# Shaping a helical minibinder against uroporphyrinogen-III synthase

An arginine on one of the target's helices stood out at this site, within reach of two helices of the starting binder. The target was uroporphyrinogen-III synthase from Phyllobacteriaceae, possibly one domain of it, and the binder had 80 residues. All structures and binding outcomes here were computed, and none was measured.

Target sequence: MRPRVLVTRPEPGASATARRLEEMGFSPVVLPLSETVALPVDLLAVPHDIDAVAVTSANAIRHASRDVIALLASRRLFAVGRKTAKAAREAGFASVIEGSGDAAGLADKIAAELPAGSKILYLTGSVRLDHFEGRITESGLQVFVMETYDTRRIDYPAEAVASALAGGQIDAVLLYSAKAAEALSSLAAQPGMRSLFATARYFCLSERVAASLNAAEKDRISIAAEPTEDALLSLLKATR

Starting binder: MSDDDDEVQAEMEQLRAQFKAEFIQLLKDTADSEDMEEFIEEFLQDMVDEFEDVADDPRGKEFAAEVMEEFQEILDKFQR

Here is the predicted structure of the unmutated complex.
């Protein structure tokens, strides 16, 4: 009844997009093609004299092992915002200081509250910009990085995909990246999956994304005029 | 430098320009979001993957690192 729209971006984007789709009268089907995964951490590499812990993403806490949490839980933790602070408190950190929502502001808050030379353990992901580290260092503090998570492709067994798509054919697919377009092309080309995508229309964030989508007829591909979710969803709405 | 190397370099520079425009828009769209760092992370992963697809190791990785340094400067200048 409502058009079924496949959303393949990772969380939290997938849920955010799904909510917007529901508000627009679509039926979102969420099947992320990548997810965050825990990384092994060398606890012996952690400096003994860390003055505080800092986090700019709840993923850094979520993927921290029980041993990492136990090691750090009694120390002061600076969280970028409310969501991250909530995750830290739920994980067992006894002293959580909540920032205003951005990494630069968090770094400034830490520098205002701790003496020069203080040692900050930054829990973060493997792919990031050095904005937080650089700002901490420029403020006269020391930063030590613990990478607790990475992003990895989800290799779905055919049964799991079939189950996730059991509601019938996919009417539209939203594609935000060239990597997602490639993965979808491979998935849709499989003999067991072809019927689910037989009449699907593909909505690409940009021409670059569309160029990586090689499983679809050109007349079923639409490209947003600007590389924004608003433009992408406007295209989808215009073609219902 | 061969004709193929020139074409790869031109492709990477074109991608850089496209990603730069997309990154600036991402910052505007997510400026008030507590998920901003996670959206940036999603974007960077996609970008790194594309540069590594266009050019063989280590060239793709080295170019991605250069672009990440530029985007760090853009983020640093971005004010709330």
């Amino acid at each position: 009844m409502r058009p079924r729209v496949l959303v393949t971006r990772p969380e939290p984007g997938a849920s955010a997009t799904a909510r917007r789709l529901e508000e627009m009268g679509f039926s979102p089907v969420v099947l992320p093609l990548s997810e965050t995964v825990a990384l092994p951490v060398d606890l012996l590499a952690v400096p003994h004299d860390i003055d505080a812990v800092a986090v700019t993403s709840a993923n850094a806490i979520r993927h921290a092992s029980r041993d990492v949490i136990a090691l750090l839980a009694s120390r002061r933790l600076f969280a970028v915002g409310r969501k991250t602070a909530k995750a830290a408190r739920e994980a067992g950190f006894a002293s959580v200081i909540e920032g205003s929502g951005d990494a630069a502001g968090l770094a400034d808050k830490i520098a205002a509250e701790l003496p020069a030379g203080s040692k900050i353990l930054y829990l973060t992901g493997s792919v990031r910009l050095d904005h937080f580290e650089g700002r901490i260092t420029e403020s006269g503090l020391q930063v030590f990085v613990m990478e607790t998570y990475d992003t990895r492709r989800i290799d779905y067994p055919a049964e799991a995909v079939a189950s996730a798509l059991a509601g019938g054919q996919i009417d539209a697919v939203l594609l935000y990246s060239a990597k997602a377009a490639e993965a979808l092309s491979s998935l849709a080309a499989q003999p067991g999956m072809r019927s689910l995508f037989a009449t699907a229309r593909y909505f690409c964030l940009s021409e670059r994304v569309a160029a990586s989508l090689n499983a679809a007829e050109k007349d079923r591909i639409s490209i947003a005029a600007e590389p924004t979710e608003d433009a992408l969803l406007s295209l989808l709405k215009a073609t219902r | 430098m061969s004709d193929d190397d020139d074409e790869v370099q031109a492709e990477m520079e074109q991608l850089r320009a496209q990603f730069k425009a997309e990154f600036i828009q991402l910052l505007k769209d997510t400026a008030d979001s507590e998920d901003m760092e996670e959206f940036i992370e999603e974007f960077l992963q996609d970008m790194v993957d594309e540069f590594e697809d266009v050019a063989d190791d280590p060239r793709g990785k080295e170019f991605a690192a250069e672009v990440m340094e530029e985007f760090q400067e853009i983020l640093d200048k971005f004010q709330r």

Each round modified the best design so far, called the reference, and was compared with it. Substitutions were always in the binder.

## Round 1

The first substitution was E to N at position 50, in helix 2, where the glutamate touched target A178 and formed a salt bridge with that arginine, R208. Predicted affinity fell. N50 only grazed target A178, K179 and R208, so it was probably too short to hold the arginine.

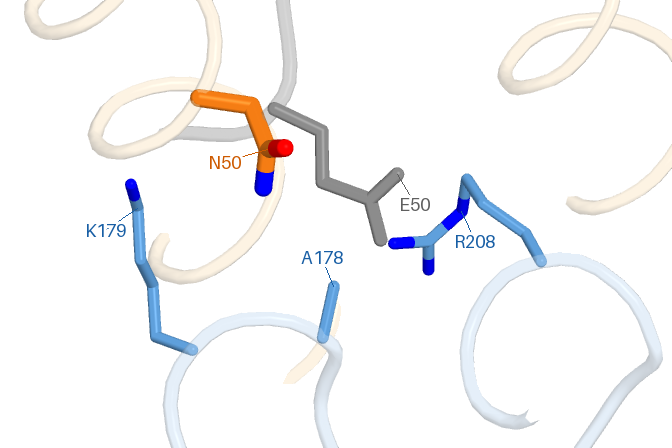
E to N at position 50 near target A178, K179 and R208, with the old side chain gray, the new one orange and target residues blue. In every panel, a dashed line is a polar contact in that particular model; the text goes by what most predictions agree on, which may be fewer bonds.

## Round 2

F to I at position 19 came with R to Y at position 80. F19, in helix 1, lay against target R208, while terminal R80 had no lasting partner. The calculation disfavored the pair. I19 still touched R208 and Y80 reached target R135, but binder M68 lost target L129. Neither substitution could be blamed individually.

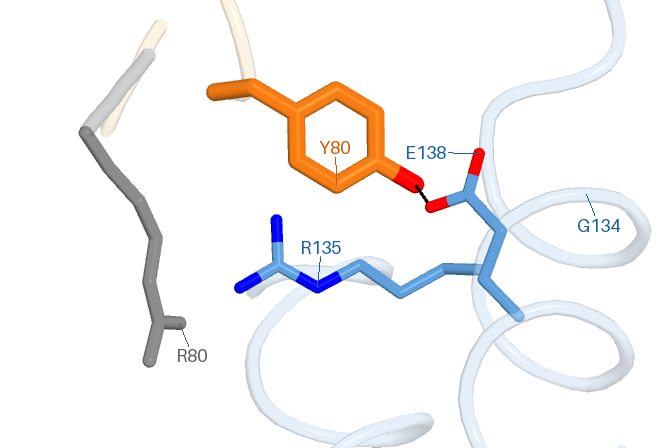
R to Y at position 80 near target G134, R135 and E138, with the old binder overlaid on the new pose.

## Round 3

Next came E to Y at position 42, in helix 2, replacing a salt bridge to target R9 and a contact with P10. The variant was inferior by the score. Y42 met target P10 and Y176, and the binder shifted, perhaps to accommodate the bulky ring.

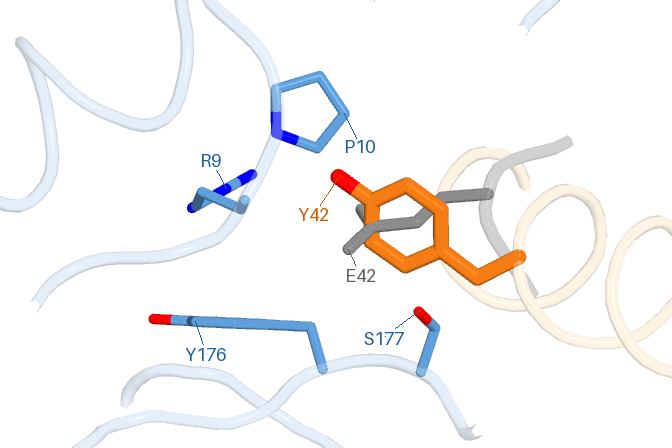
E to Y at position 42 near target R9, P10, Y176 and S177.

## Round 4

Q to G at position 25 removed a helix 1 side chain that rested on target T228. Predicted affinity rose, and this became the reference. G25 hardly touched the target, but binder E22 gained a hydrogen bond to target S206, and binder D29 one to the backbone of target E229. Removing bulk may have let this helix settle closer.

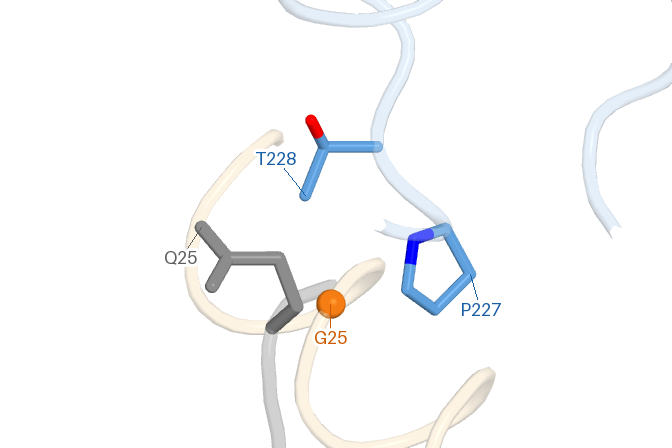
Q to G at position 25 near target P227 and T228.

## Round 5

Q to E at position 79 altered a helix 3 residue touching target A104. It was predicted to be harmless, without earning a place in the reference. E79 kept that contact and sat near the like charge of target D102, apparently at little net cost.

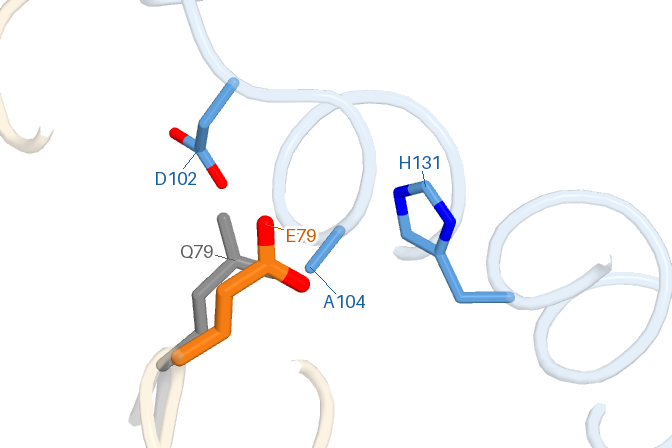
Q to E at position 79 near target D102, A104 and H131.

## Round 6

E to L at position 22 replaced a helix 1 glutamate that hydrogen-bonded to target S206, touched P227 and paired with R208. This was predicted to be harmful. L22 retained only P227, and binder D46 also lost its salt bridge to R208. Leucine's inability to join this polar network was the likely cause.

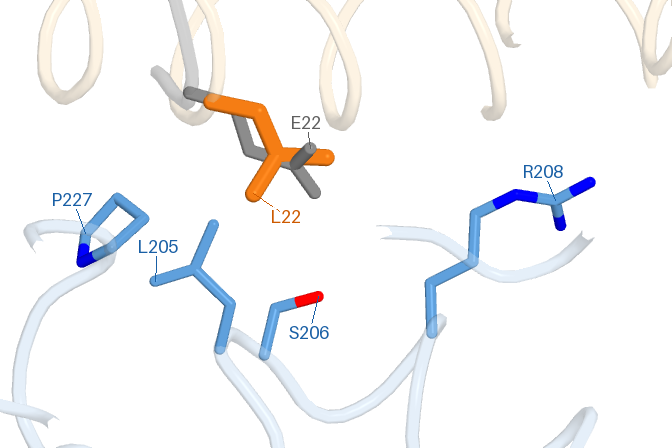
E to L at position 22 near target L205, S206, R208 and P227.

## Round 7

L to A at position 44 trimmed a helix 2 residue lying along target V127, R128 and L129. Predicted affinity held steady, and the reference stayed. A44 reached only R128, while binder E34 traded backbone hydrogen bonds for a salt bridge with target R82. Such rearrangements may have offset the lost packing.

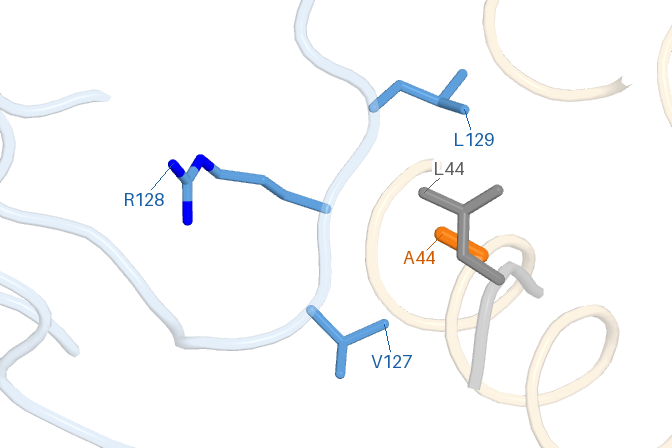
L to A at position 44 near target V127, R128 and L129.

## Round 8

E to L at position 42 again changed the partner of target R9 and P10. The calculation had no preference, so E42 remained. L42 kept P10 without the salt bridge, and the pose moved. That suggested tyrosine's size or shape, more than the lost charge, had mattered in round 3.

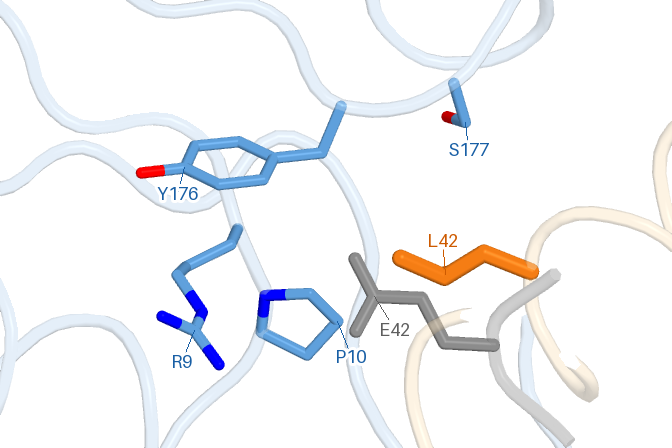
E to L at position 42 near target R9, P10, Y176 and S177.

## Round 9

In helix 1, L to M at position 15 changed another neighbor of target R208. The score stayed level, and L15 was retained. M15 made no persistent contact, implying that this position contributed little.

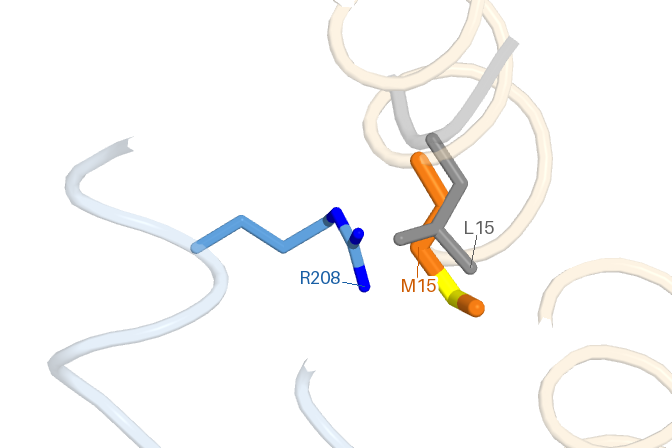
L to M at position 15 near target R208.

## Round 10

L to Y at position 75 enlarged a helix 3 residue nestled against target L129 and H131. The substitution was predicted to be neutral and was not kept. Y75 touched both residues, so a ring seemed able to stand in for leucine.

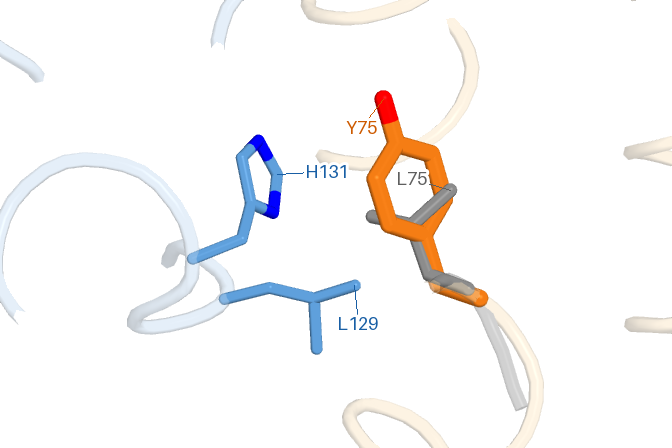
L to Y at position 75 near target L129 and H131.

## Round 11

E to L at position 37 was combined with Q to E at position 79. E37, in helix 2, had touched target T56 and A103, and Q79 had touched A104. The calculation favored the pair, and both entered the reference.

L37 lay against target V80, a natural hydrophobic partner, and E79 hydrogen-bonded to target H131. Because E79 alone had been neutral, L37 probably mattered, either by itself or by enabling that bond.

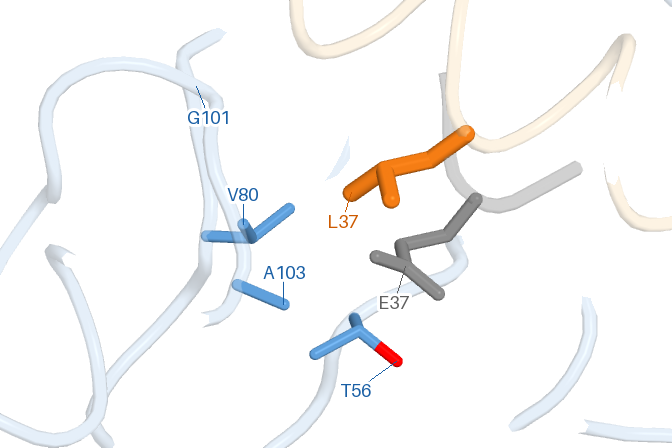
E to L at position 37 near target T56, V80, G101 and A103.

## Round 12

Q to N at position 45 shortened a helix 2 residue contacting target T151. Predicted affinity was essentially unchanged, and Q45 stayed. N45 touched target V127 as well as T151, so either amide appeared to fit.

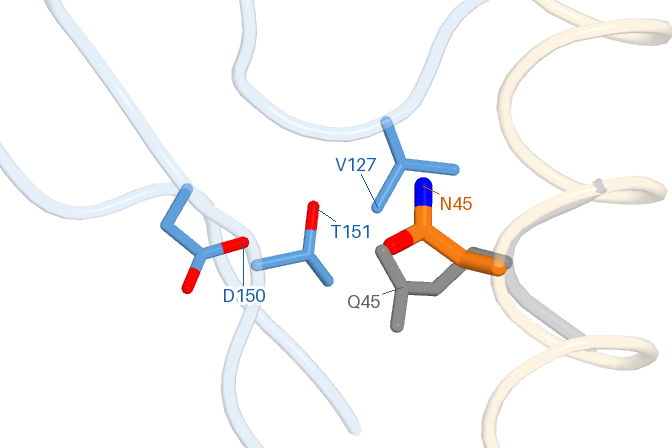
Q to N at position 45 near target V127, D150 and T151.

## Round 13

A to W at position 21 put a large ring on helix 1, where alanine had no regular target contact. The variant tied with the reference by the score and was dropped. W21 reached target E226 and P227, but binder S33 lost target G101 and D102, possibly canceling any gain.

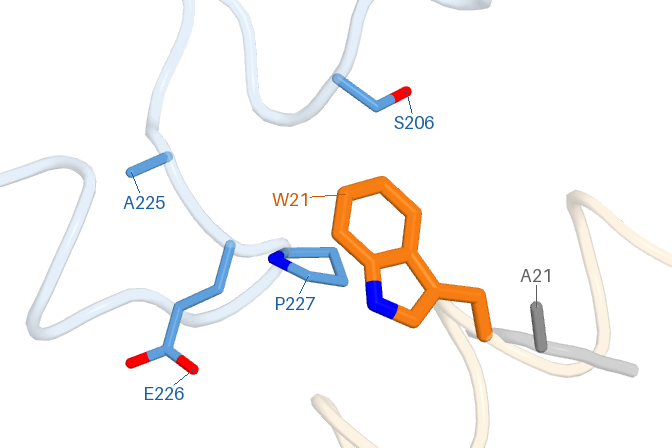
A to W at position 21 near target S206, A225, E226 and P227.

## Round 14

A to W at position 21 returned alongside Q to D at position 72. A21 lacked a steady partner, while Q72, in helix 3, touched target D130 and H131 and hydrogen-bonded to the D130 backbone. Together they were predicted to be harmless, and neither was adopted. W21 again met target E226 and P227, and D72 bonded to the backbone of both D130 and H131, without evident benefit.

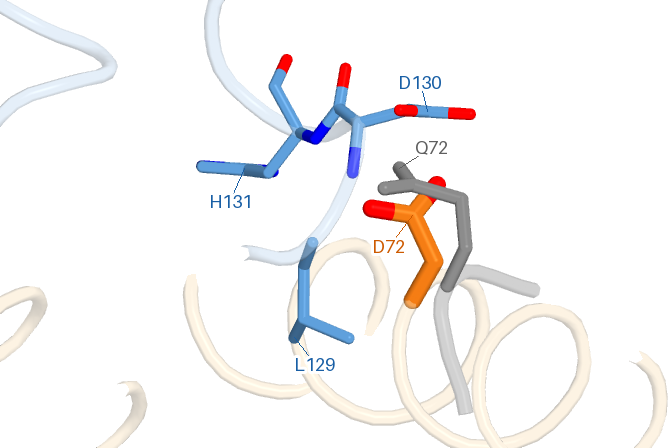
Q to D at position 72 near target L129, D130 and H131, in the double variant.

## Round 15

Q to D at position 72 was then tried alone, against the same target D130 and H131. Predicted affinity neither rose nor fell appreciably, leaving the reference in place. D72 made the same backbone bonds as in round 14, suggesting that either side chain could serve this loop.

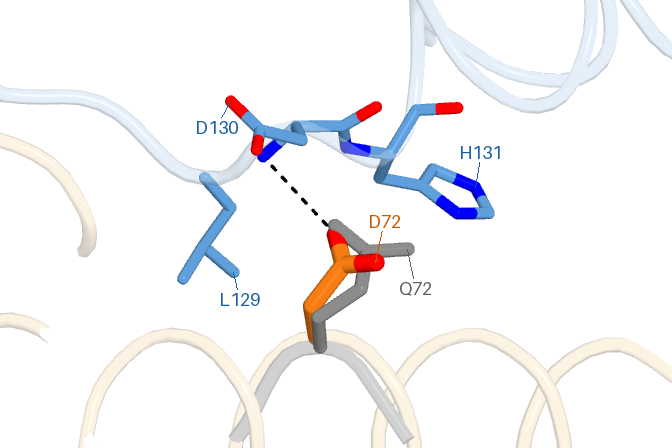
Q to D at position 72 alone, near target L129, D130 and H131.

## Round 16

E to Q at position 50 neutralized the glutamate that touched target A178 and paired with R208. The variant was superior by the score and became the reference. Q50 kept A178 and hydrogen-bonded to R208, while binder D46 gained a bond to the backbone of target K179.

Unlike asparagine, glutamine preserved the reach of glutamate. It may also have eased crowding among the binder's acids around the arginine.

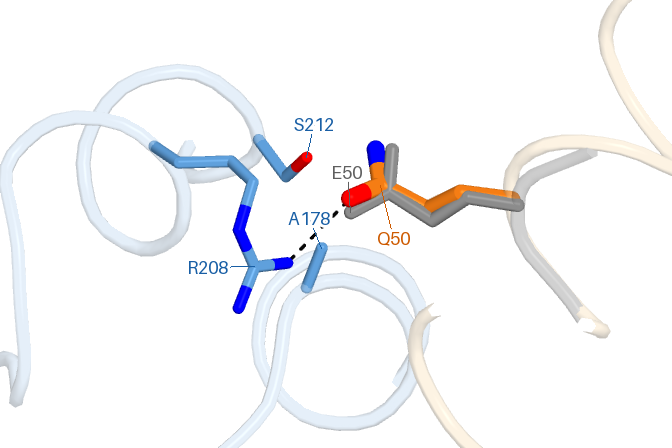
E to Q at position 50 near target A178, R208 and S212.

## Round 17

F to Q at position 71 accompanied L to E at position 75, both in helix 3. F71 had only brushed target L129, whereas L75 lay against L129 and H131. Predicted affinity fell sharply, and the pair was rejected. No reliable pose emerged, so there were no contacts to interpret. Two polar replacements may have disrupted the hydrophobic patch or the binder's own core.

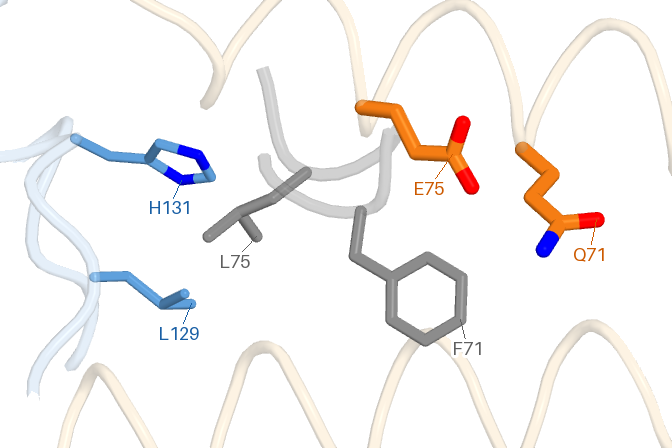
F to Q at position 71 and L to E at position 75 near target L129 and H131.

## What the target wanted

The best design came from round 16 and carried G25, L37, Q50 and E79. It was far superior to the start by the score, with a confidently predicted interface.

Final binder: MSDDDDEVQAEMEQLRAQFKAEFIGLLKDTADSEDMLEFIEEFLQDMVDQFEDVADDPRGKEFAAEVMEEFQEILDKFER

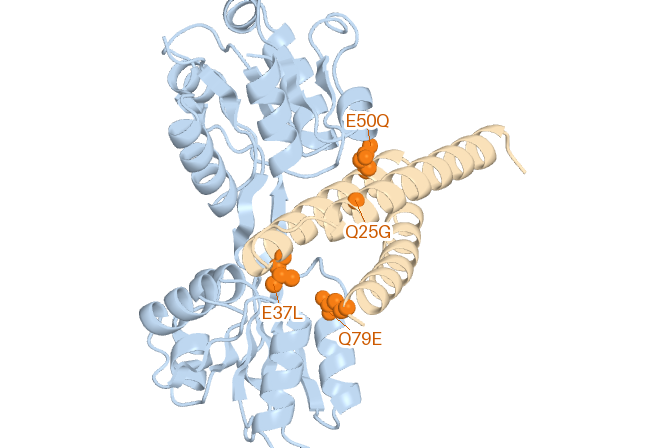
The final complex, with the target pale blue, the binder pale orange and side chains differing from the start as orange spheres.

Around target R208, the predictions favored long polar side chains: glutamate at binder position 22 and glutamine at 50, with D46 adding a salt bridge. They also favored glycine at 25, and leucine at 37 against target V80 together with glutamate at 79 beside target H131. Binder F23, L44, M68 and L75 covered target L129, although alanine at 44 or tyrosine at 75 was tolerated. Binder E34, D35 and E38 engaged the region around target K83 but were never varied.

The predictions argued against leucine at 22, asparagine at 50, tyrosine at 42, and isoleucine at 19 paired with tyrosine at 80. Above all, they disfavored making positions 71 and 75 polar together.